The site on bacterial 6-carboxy-5,6,7,8-tetrahydropterin synthase poses a problem of mixed chemistry. An exposed strand offers backbone hydrogen bonds among hydrophobic side chains, while the helices and loops around it carry amides and charges of both signs. A binder has to cover the greasy part without stranding the polar groups away from water.

Target sequence: MYVRGEKMKVKIGKEFVWQMSHRLPFHKGLCSNIHGHTYKLRVSIVGEPDENGFLIDFYELMSAVQPIIDQLDHSFVVDSNDTEVIEFLRKNNFRYVIIPSTTTSENLAFWIANQIVEKFQKYPNLEKLIVRFYETFDSFAEVELPLR

Starting nanobody sequence: EVQLVESGGGLVQPGGSLRLSCAASGRTSNLNYMAWYRQAPGKGRELVAGIIGGTSPIYADSVKGRFTISRDNAKNTLYLQMNSLRPEDTAVYYCVASPFLIIGNGDPLPGGDAYWGQGTLVTVSS

The two are predicted to dock like this:
């Protein structure tokens, strides 16, 4: 049952979990050491349901995001400026991903959001993309991008 | 959508030089990795040289010291200066752009949604 004349905004989302290593070389604490996390990403879409009551199919949401997660899984994510770690990773033939920023939760959240935002812009009923990036079970960075 | 157009290929004698260009157009702001890959007849596609961010370029061992990759961000154009060319450099050269770079088992690969050019032929023959 809905109220006549009111627009309903609904949020749907899906969580993704993977393993990845990094370090923050500028950090004055323990994060300057090489370490890993079980990362979690919550990707949420906000909009008005269509005439069938859908924002989008959850499978469409998964298909937009999962390929990026698969490429990051079991890798070392490294700032292009961290040349010492890059050399170590290269010399030992490890799996790694180079990005053009430090690997803080804030930067990773933004970086992921920018890679997927266009995949959702084709849906006229969607208004907002929300990407929440957890580096631990209770610590996160969140980015919101408009879709319209 | 992103389009990549390569140019500068051709026939050159051993020891000669060529300069390849790859003009990128469209929505290019998030394409932080750009590179040249090549494919010789009967062989797989291999990295020649790549740039990500403001880092030092990466080069295949076979071209180090002979080839120089560069990028003009204002023109969205990637260049490959090829000097001291050898017959084994004969291949179709492809420009690629992608959001990030993955290295798995030593192979540099474009990460995320990658865009490829149509290729430009380089023939090194006497």

All structures here are modeled, and the effects on binding are estimates drawn from them that no experiment has tested. Numbering runs sequentially along each chain, with no antibody scheme applied. The starting nanobody is the first working design, and its CDR3 loop lies along the target strand at Tyr96, Val97 and Ile98.

The first variant combines R27Y, I102S and I103F. Binder Arg27, in CDR1, forms a salt bridge with target Glu118. In CDR3, Ile102 rests on target Gln71 and Val97, while Ile103 pairs its backbone with target Tyr96 and touches Ile98. With these mutations, predicted affinity falls sharply. The model finds no reliable placement for the binder. Lost charge pairing, lost hydrophobic cover and an oversized ring are all possible causes.

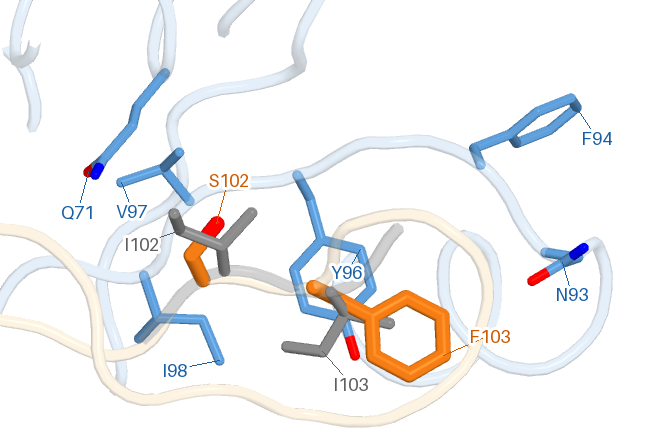
The I103F and I102S sites near target Gln71, Tyr96, Val97 and Ile98, with old side chains gray, new ones orange and target residues blue. Throughout, dashed lines are the polar contacts of just the one model drawn; a bond that most other predictions lack is treated as absent in the text.

Next come N30S, F100L and I103V. Binder Asn30 grazes target Asn114, Phe100 sits among target Gln71, Val97, Trp111 and Gln115, and Ile103 lies on the strand. The computed outcome is a large loss of binding, with no dependable pose to inspect. Leucine may fill the space between strand and helices less well than a flat ring, though this variant does not isolate it.

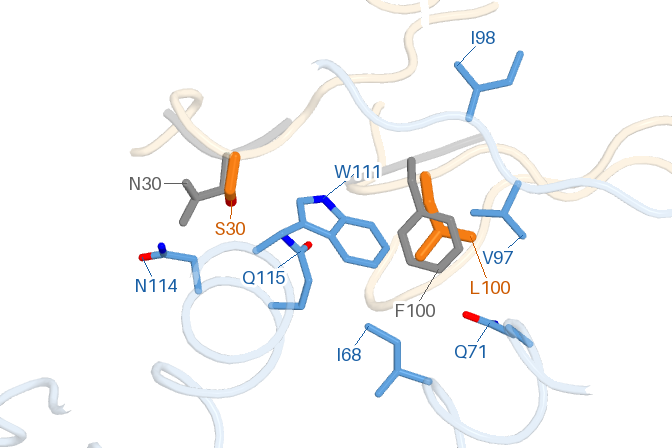
The F100L and N30S sites with target Gln71, Val97, Trp111, Asn114 and Gln115.

Another variant joins N32F and I52L to I103V. Binder Asn32 in CDR1 touches target Pro100, while Ile52 in CDR2 and Ile103 both reach target Ile98. By the model's reckoning, this is a much stronger binder, and it becomes the working design. Phe32 spreads over target Ile98, Ile99 and Pro100, and Leu52 stays on Ile98. Val103 gives up that residue but keeps its pairing with target Tyr96. A ring covering hydrophobic surface is the likeliest source of the gain, although the three mutations share the credit.

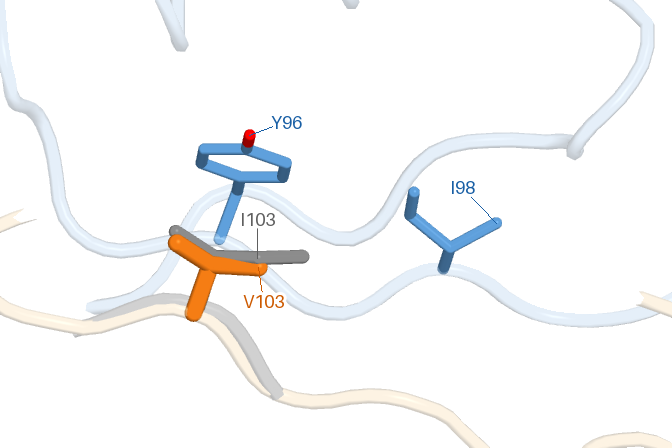
The I103V site beside target Tyr96 and Ile98.

On this background come P99A, F100Y and G111P. Binder Pro99 leans on target Gln115, Phe100 lies against target Trp111 and its neighbors, and Gly111 brushes target Gln71. The change is predicted to hurt binding badly. Ala99 makes only glancing contacts, Tyr100 loses target Gln115, and Pro111 finds no lasting partner. Binder Ile102 also leaves target Val97, Gly112 loses its backbone hydrogen bond to target Gln71, and Asp113 its salt bridge to target Lys119. Removing one proline and adding another may reshape CDR3.

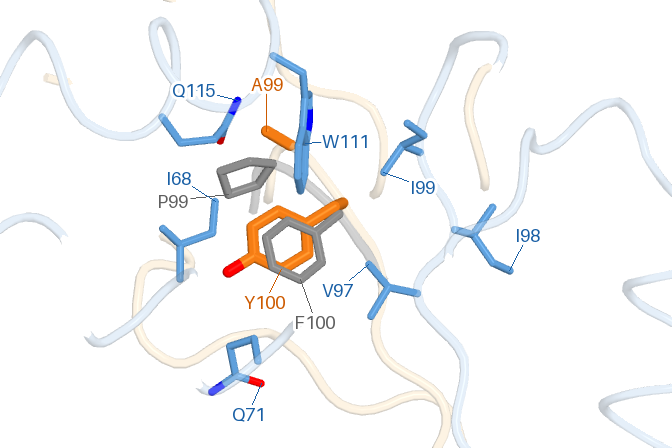
The F100Y and P99A sites with target Gln71, Val97, Trp111 and Gln115.

F100Y is then combined with N30S and D113N. In the working design, Asn30 hydrogen-bonds to the backbone of target Asn114, Phe100 occupies its hollow by target Trp111, and Asp113 pairs with target Lys119. With these mutations, modeled affinity falls. Tyr100 keeps the ring's contacts, reaches target Ile68 and hydrogen-bonds to target Gln71. However, Ser30 disengages, Asn113 only skims target Glu118, and the bond from binder Gly112 disappears. The polar losses plausibly outweigh anything the hydroxyl adds.

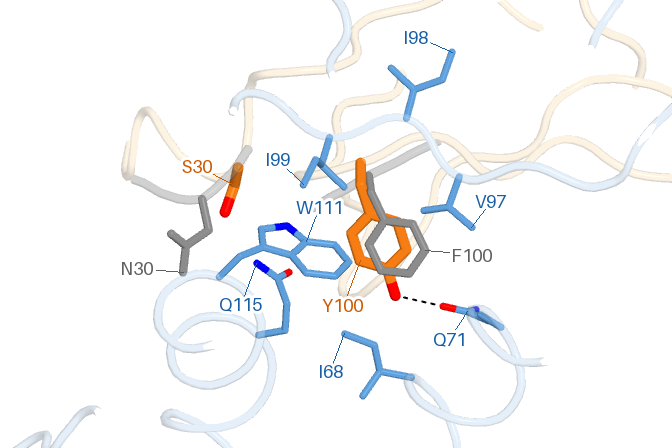
The F100Y and N30S mutations, shown with target Ile68, Gln71, Trp111 and Gln115.

L101D is made alone. Binder Leu101 lies against target Ile98, and their backbones are hydrogen-bonded. The predicted outcome is a large loss of binding, and the complex has no trustworthy arrangement. A carboxylate is probably costly to strip of water beside an isoleucine that offers it no polar partner.

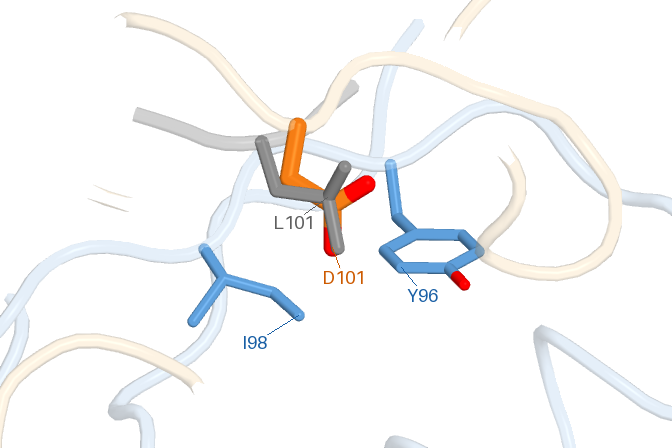
The L101D site next to target Tyr96 and Ile98.

G104D puts a side chain on a CDR3 glycine that has no consistent contact with the target. The model rates this variant a stronger binder than the working design. Asp104 lies against target Arg95 and forms a salt bridge with it, which likely explains the gain: this carboxylate meets a complementary charge just beyond the strand. G104D is carried forward with N32F, I52L and I103V.

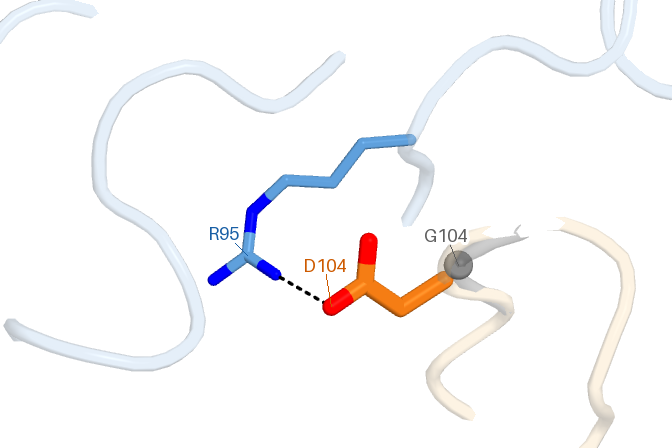
The G104D site with target Arg95.

The next variant carries L101D, G111P and D113N. Binder Leu101 pairs with target Ile98, Gly111 lightly touches target Gln71, and Asp113 bridges to target Lys119. The change is expected to hurt binding severely. No clear docking emerges. L101D was damaging alone and could be enough to account for this, so little can be said about its companions.

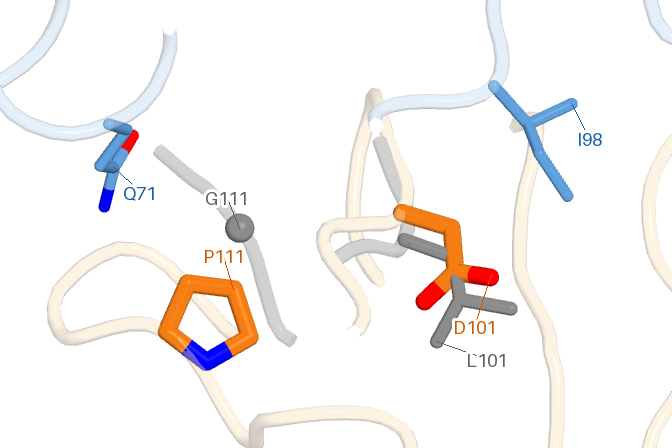
The L101D and G111P sites with target Gln71 and Ile98.

L101D is now tried alone in the presence of Asp104, again replacing the leucine that covers target Ile98. With it, predicted affinity drops steeply. This time a pose is available, and Asp101 keeps both the backbone bond and the contact with Ile98. Binder Phe100 gains target Ile68, but Arg27 loses its packing against target Glu118 and its hydrogen bond to target Gln121, and Asn30 releases target Asn114. Backbone pairing apparently cannot make up for a charge on this hydrophobic surface.

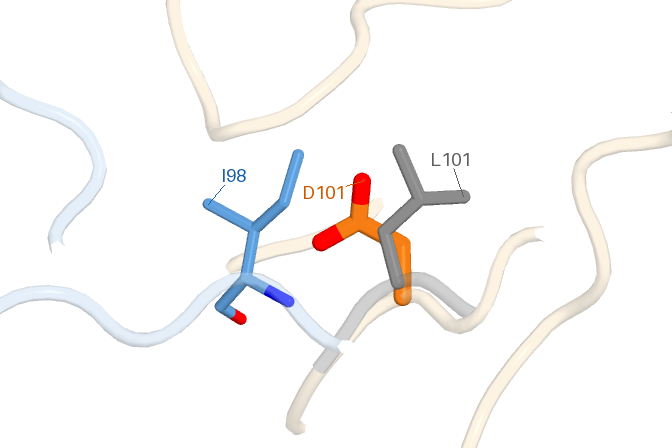
The L101D site with target Ile98.

F100P, G112L and D113L replace the binder's ring beside target Trp111, the glycine bonded to target Gln71 and the acid paired with target Lys119. The modeled outcome is a heavy loss of binding. The binder's position is too uncertain to read contacts from. Each mutation is a reasonable suspect, since proline removes aromatic surface and constrains the backbone, while the leucines take away flexibility and charge.

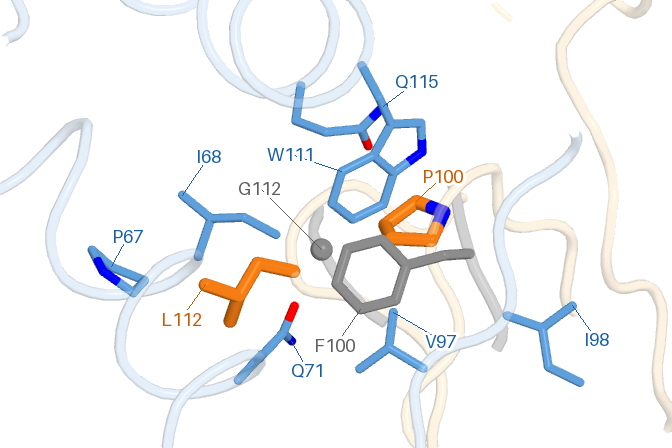
The F100P and G112L sites with target Ile68, Gln71, Val97, Trp111 and Gln115.

F32L comes with G111P and D113N. Binder Phe32 now covers target Ser80, Ile98, Ile99 and Pro100, while Gly111 sits at the edge of target Gln71 and Asp113 pairs with target Lys119. By the model's estimate, the variant is a far weaker binder. Leu32 no longer reaches target Pro100, Pro111 still only grazes Gln71, and Asn113 trades the salt bridge for hydrogen bonds to target Gln115. Binder Phe100 picks up target Ile68 and Ile99, but Arg27 and Asn30 lose contacts along the helix. A smaller residue at 32 may loosen CDR1, though the CDR3 mutations could matter as much.

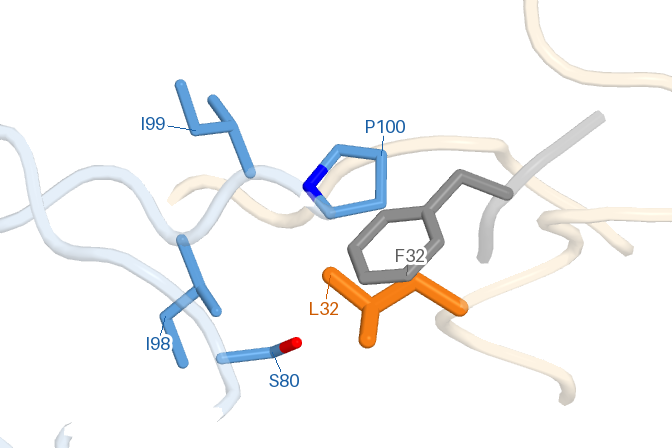
The F32L site with target Ser80, Ile98, Ile99 and Pro100.

F32M, G106Y and G112S alter the same ring and two binder glycines, whose backbones hydrogen-bond to target Asn93 and Gln71, respectively. The change is computed to hurt binding greatly, and it leaves no credible pose. Methionine lacks the ring's flat face, and the glycines may allow turns that larger residues resist, but these effects cannot be separated.

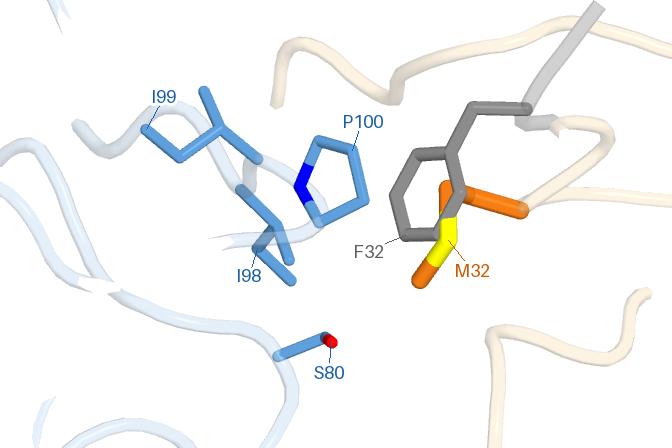
The F32M site with target Ser80, Ile98, Ile99 and Pro100.

Y115R changes a tyrosine at the end of CDR3 that only just meets target Glu118. With Y115R, predicted affinity stays about where it was, and the working design is kept. Arg115 makes no persistent contact. An opposite charge nearby does not guarantee a salt bridge, and this side chain probably remains in solvent.

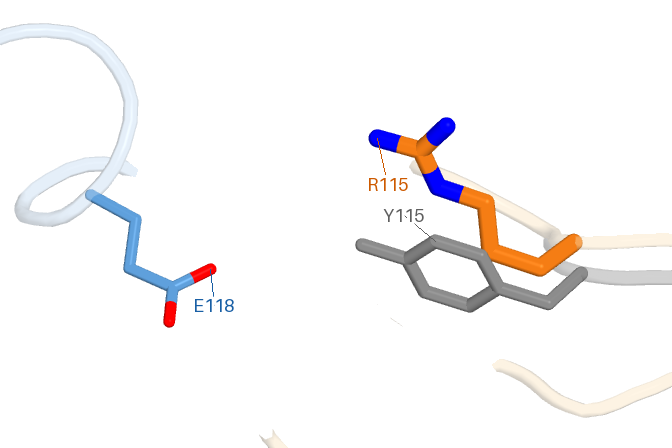
The Y115R site with target Glu118.

F100Y by itself adds a hydroxyl to the binder ring lying among target Gln71, Val97, Trp111 and Gln115. The predicted outcome is no real change in binding, so Phe100 stays. Tyr100 retains these contacts and hydrogen-bonds to Gln71, perhaps just repaying the cost of taking the hydroxyl out of water. This suggests that the earlier F100Y variants suffer from their other mutations, or from the combination.

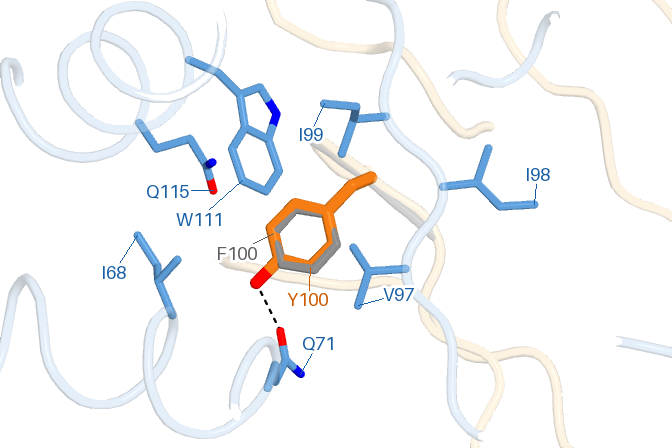
The F100Y site among target Gln71, Val97, Trp111 and Gln115.

T55S, D104Q and D113E are made together. Binder Thr55 in CDR2 has no stable contact in the working design, while Asp104 and Asp113 pair with target Arg95 and Lys119. The model judges the variant about as good a binder as the working design, and it is not adopted. Ser55 remains free, Gln104 lies against Arg95 and hydrogen-bonds to it, and Glu113 scarcely reaches Lys119. A neutral polar partner for the arginine seems adequate, and neither salt bridge looks indispensable.

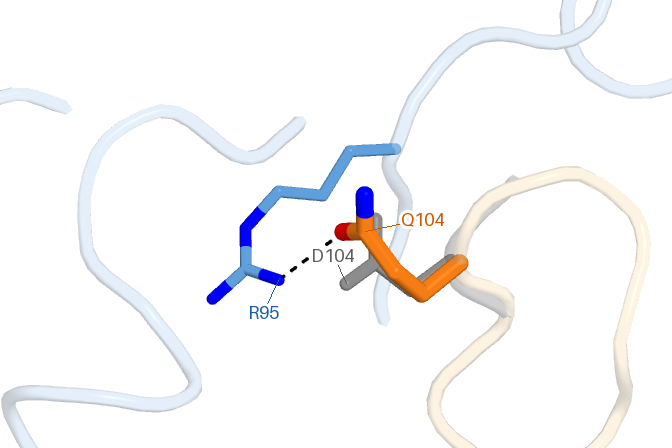
The D104Q site with target Arg95.

F100Y, D104P and D113N change the binder's ring by target Trp111 and the same acids facing target Arg95 and Lys119. The change is predicted to hurt binding. Tyr100 adds contact with target Ile68 and a hydrogen bond to target Gln71, but Pro104 only brushes Arg95 and Asn113 holds nothing. Binder Arg27 and Asn30 also lose helix contacts. Since F100Y alone is neutral, the cost probably comes from position 104, position 113 or both.

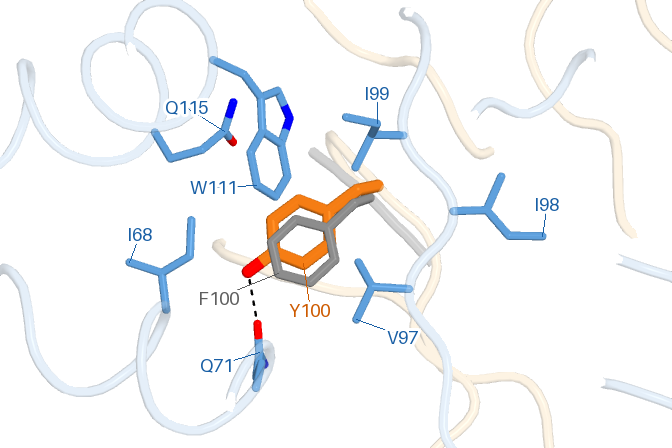
The F100Y site with target Ile68, Gln71, Val97, Trp111 and Gln115.

P99A alone trims the binder proline resting on target Gln115. With it, computed affinity is essentially unchanged, and Pro99 is retained. Ala99 makes the same contact, so a small nonpolar side chain appears sufficient. With P99A and F100Y each neutral here, suspicion for their earlier joint loss shifts toward G111P or an interaction among the three.

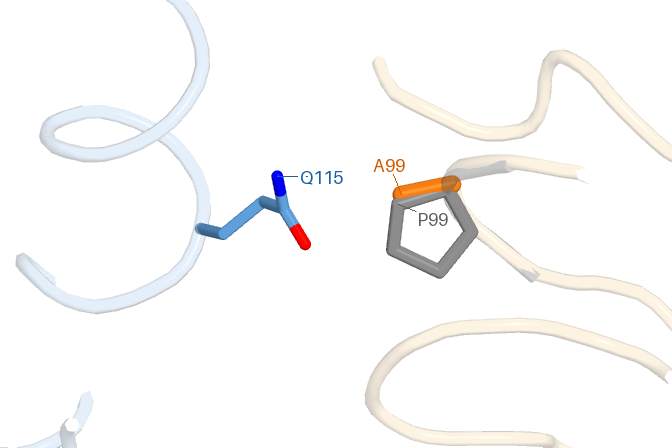
The P99A site with target Gln115.

V103R replaces the binder valine that lies against target Tyr96 and pairs with its backbone. The expected outcome is a large loss of binding. Arg103 keeps those contacts and adds hydrogen bonds to target Asn93 and the backbone of target Phe94. However, the binder shifts: Asp104 no longer packs against target Arg95, and Arg27 and Asn30 lose their hydrogen bonds to target Gln121 and Asn114. The long side chain seems to win local bonds at the expense of the overall fit.

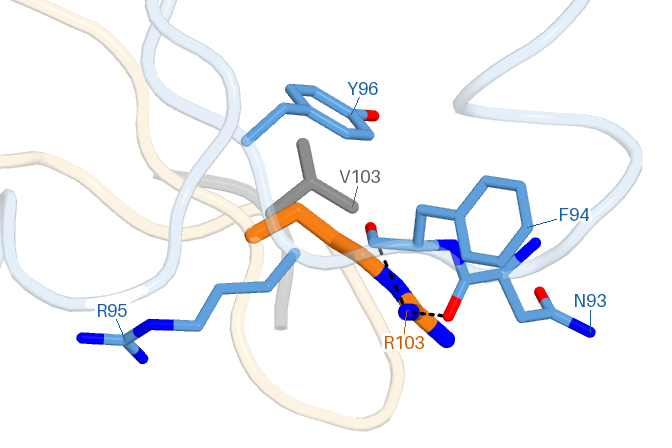
The V103R site with target Asn93, Phe94, Arg95 and Tyr96.

The best design overall carries N32F, I52L, I103V and G104D. Its interface is modeled with confidence, and it is predicted to bind far better than the starting nanobody.

Final sequence: EVQLVESGGGLVQPGGSLRLSCAASGRTSNLFYMAWYRQAPGKGRELVAGILGGTSPIYADSVKGRFTISRDNAKNTLYLQMNSLRPEDTAVYYCVASPFLIVDNGDPLPGGDAYWGQGTLVTVSS

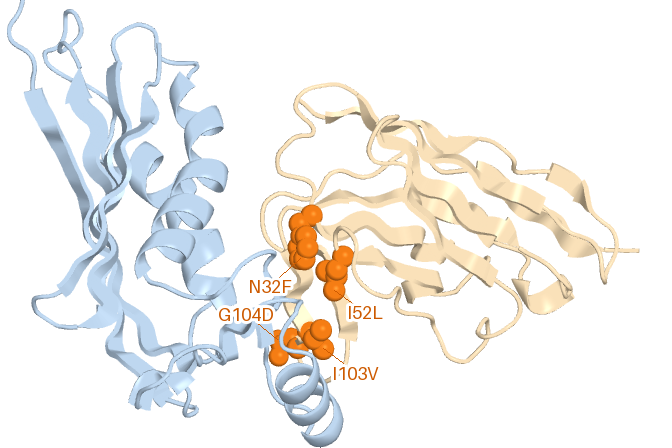
The whole final complex, with the target pale blue, the binder pale orange and the side chains that differ from the start as orange spheres.

The predictions favor a binder that pairs backbone with the target strand and covers it with nonpolar side chains. Binder Leu101 and Val103 pair with target Ile98 and Tyr96, supported by Ile102 on target Val97 and Leu52 on target Ile98. Binder position 100 suits an aromatic ring, phenylalanine or tyrosine, against target Trp111, and position 99 accepts proline or alanine. Phenylalanine is the favored choice at 32 for covering target Ile98 through Pro100, although it is never tested alone.

At the rim, the predictions favor a partner for target Arg95 at binder position 104, either aspartate or, apparently, glutamine. The better designs also keep binder Arg27 and Asn30 against the helix bearing target Asn114 and Glu118, an acid at 113, and glycines at 106, 111 and 112, though that evidence comes from combined mutations. The clearest things to avoid are aspartate at binder position 101 and arginine at 103, and proline at 111 is suspect. Added hydrogen bonds bring no predicted benefit when they displace the rest of the interface.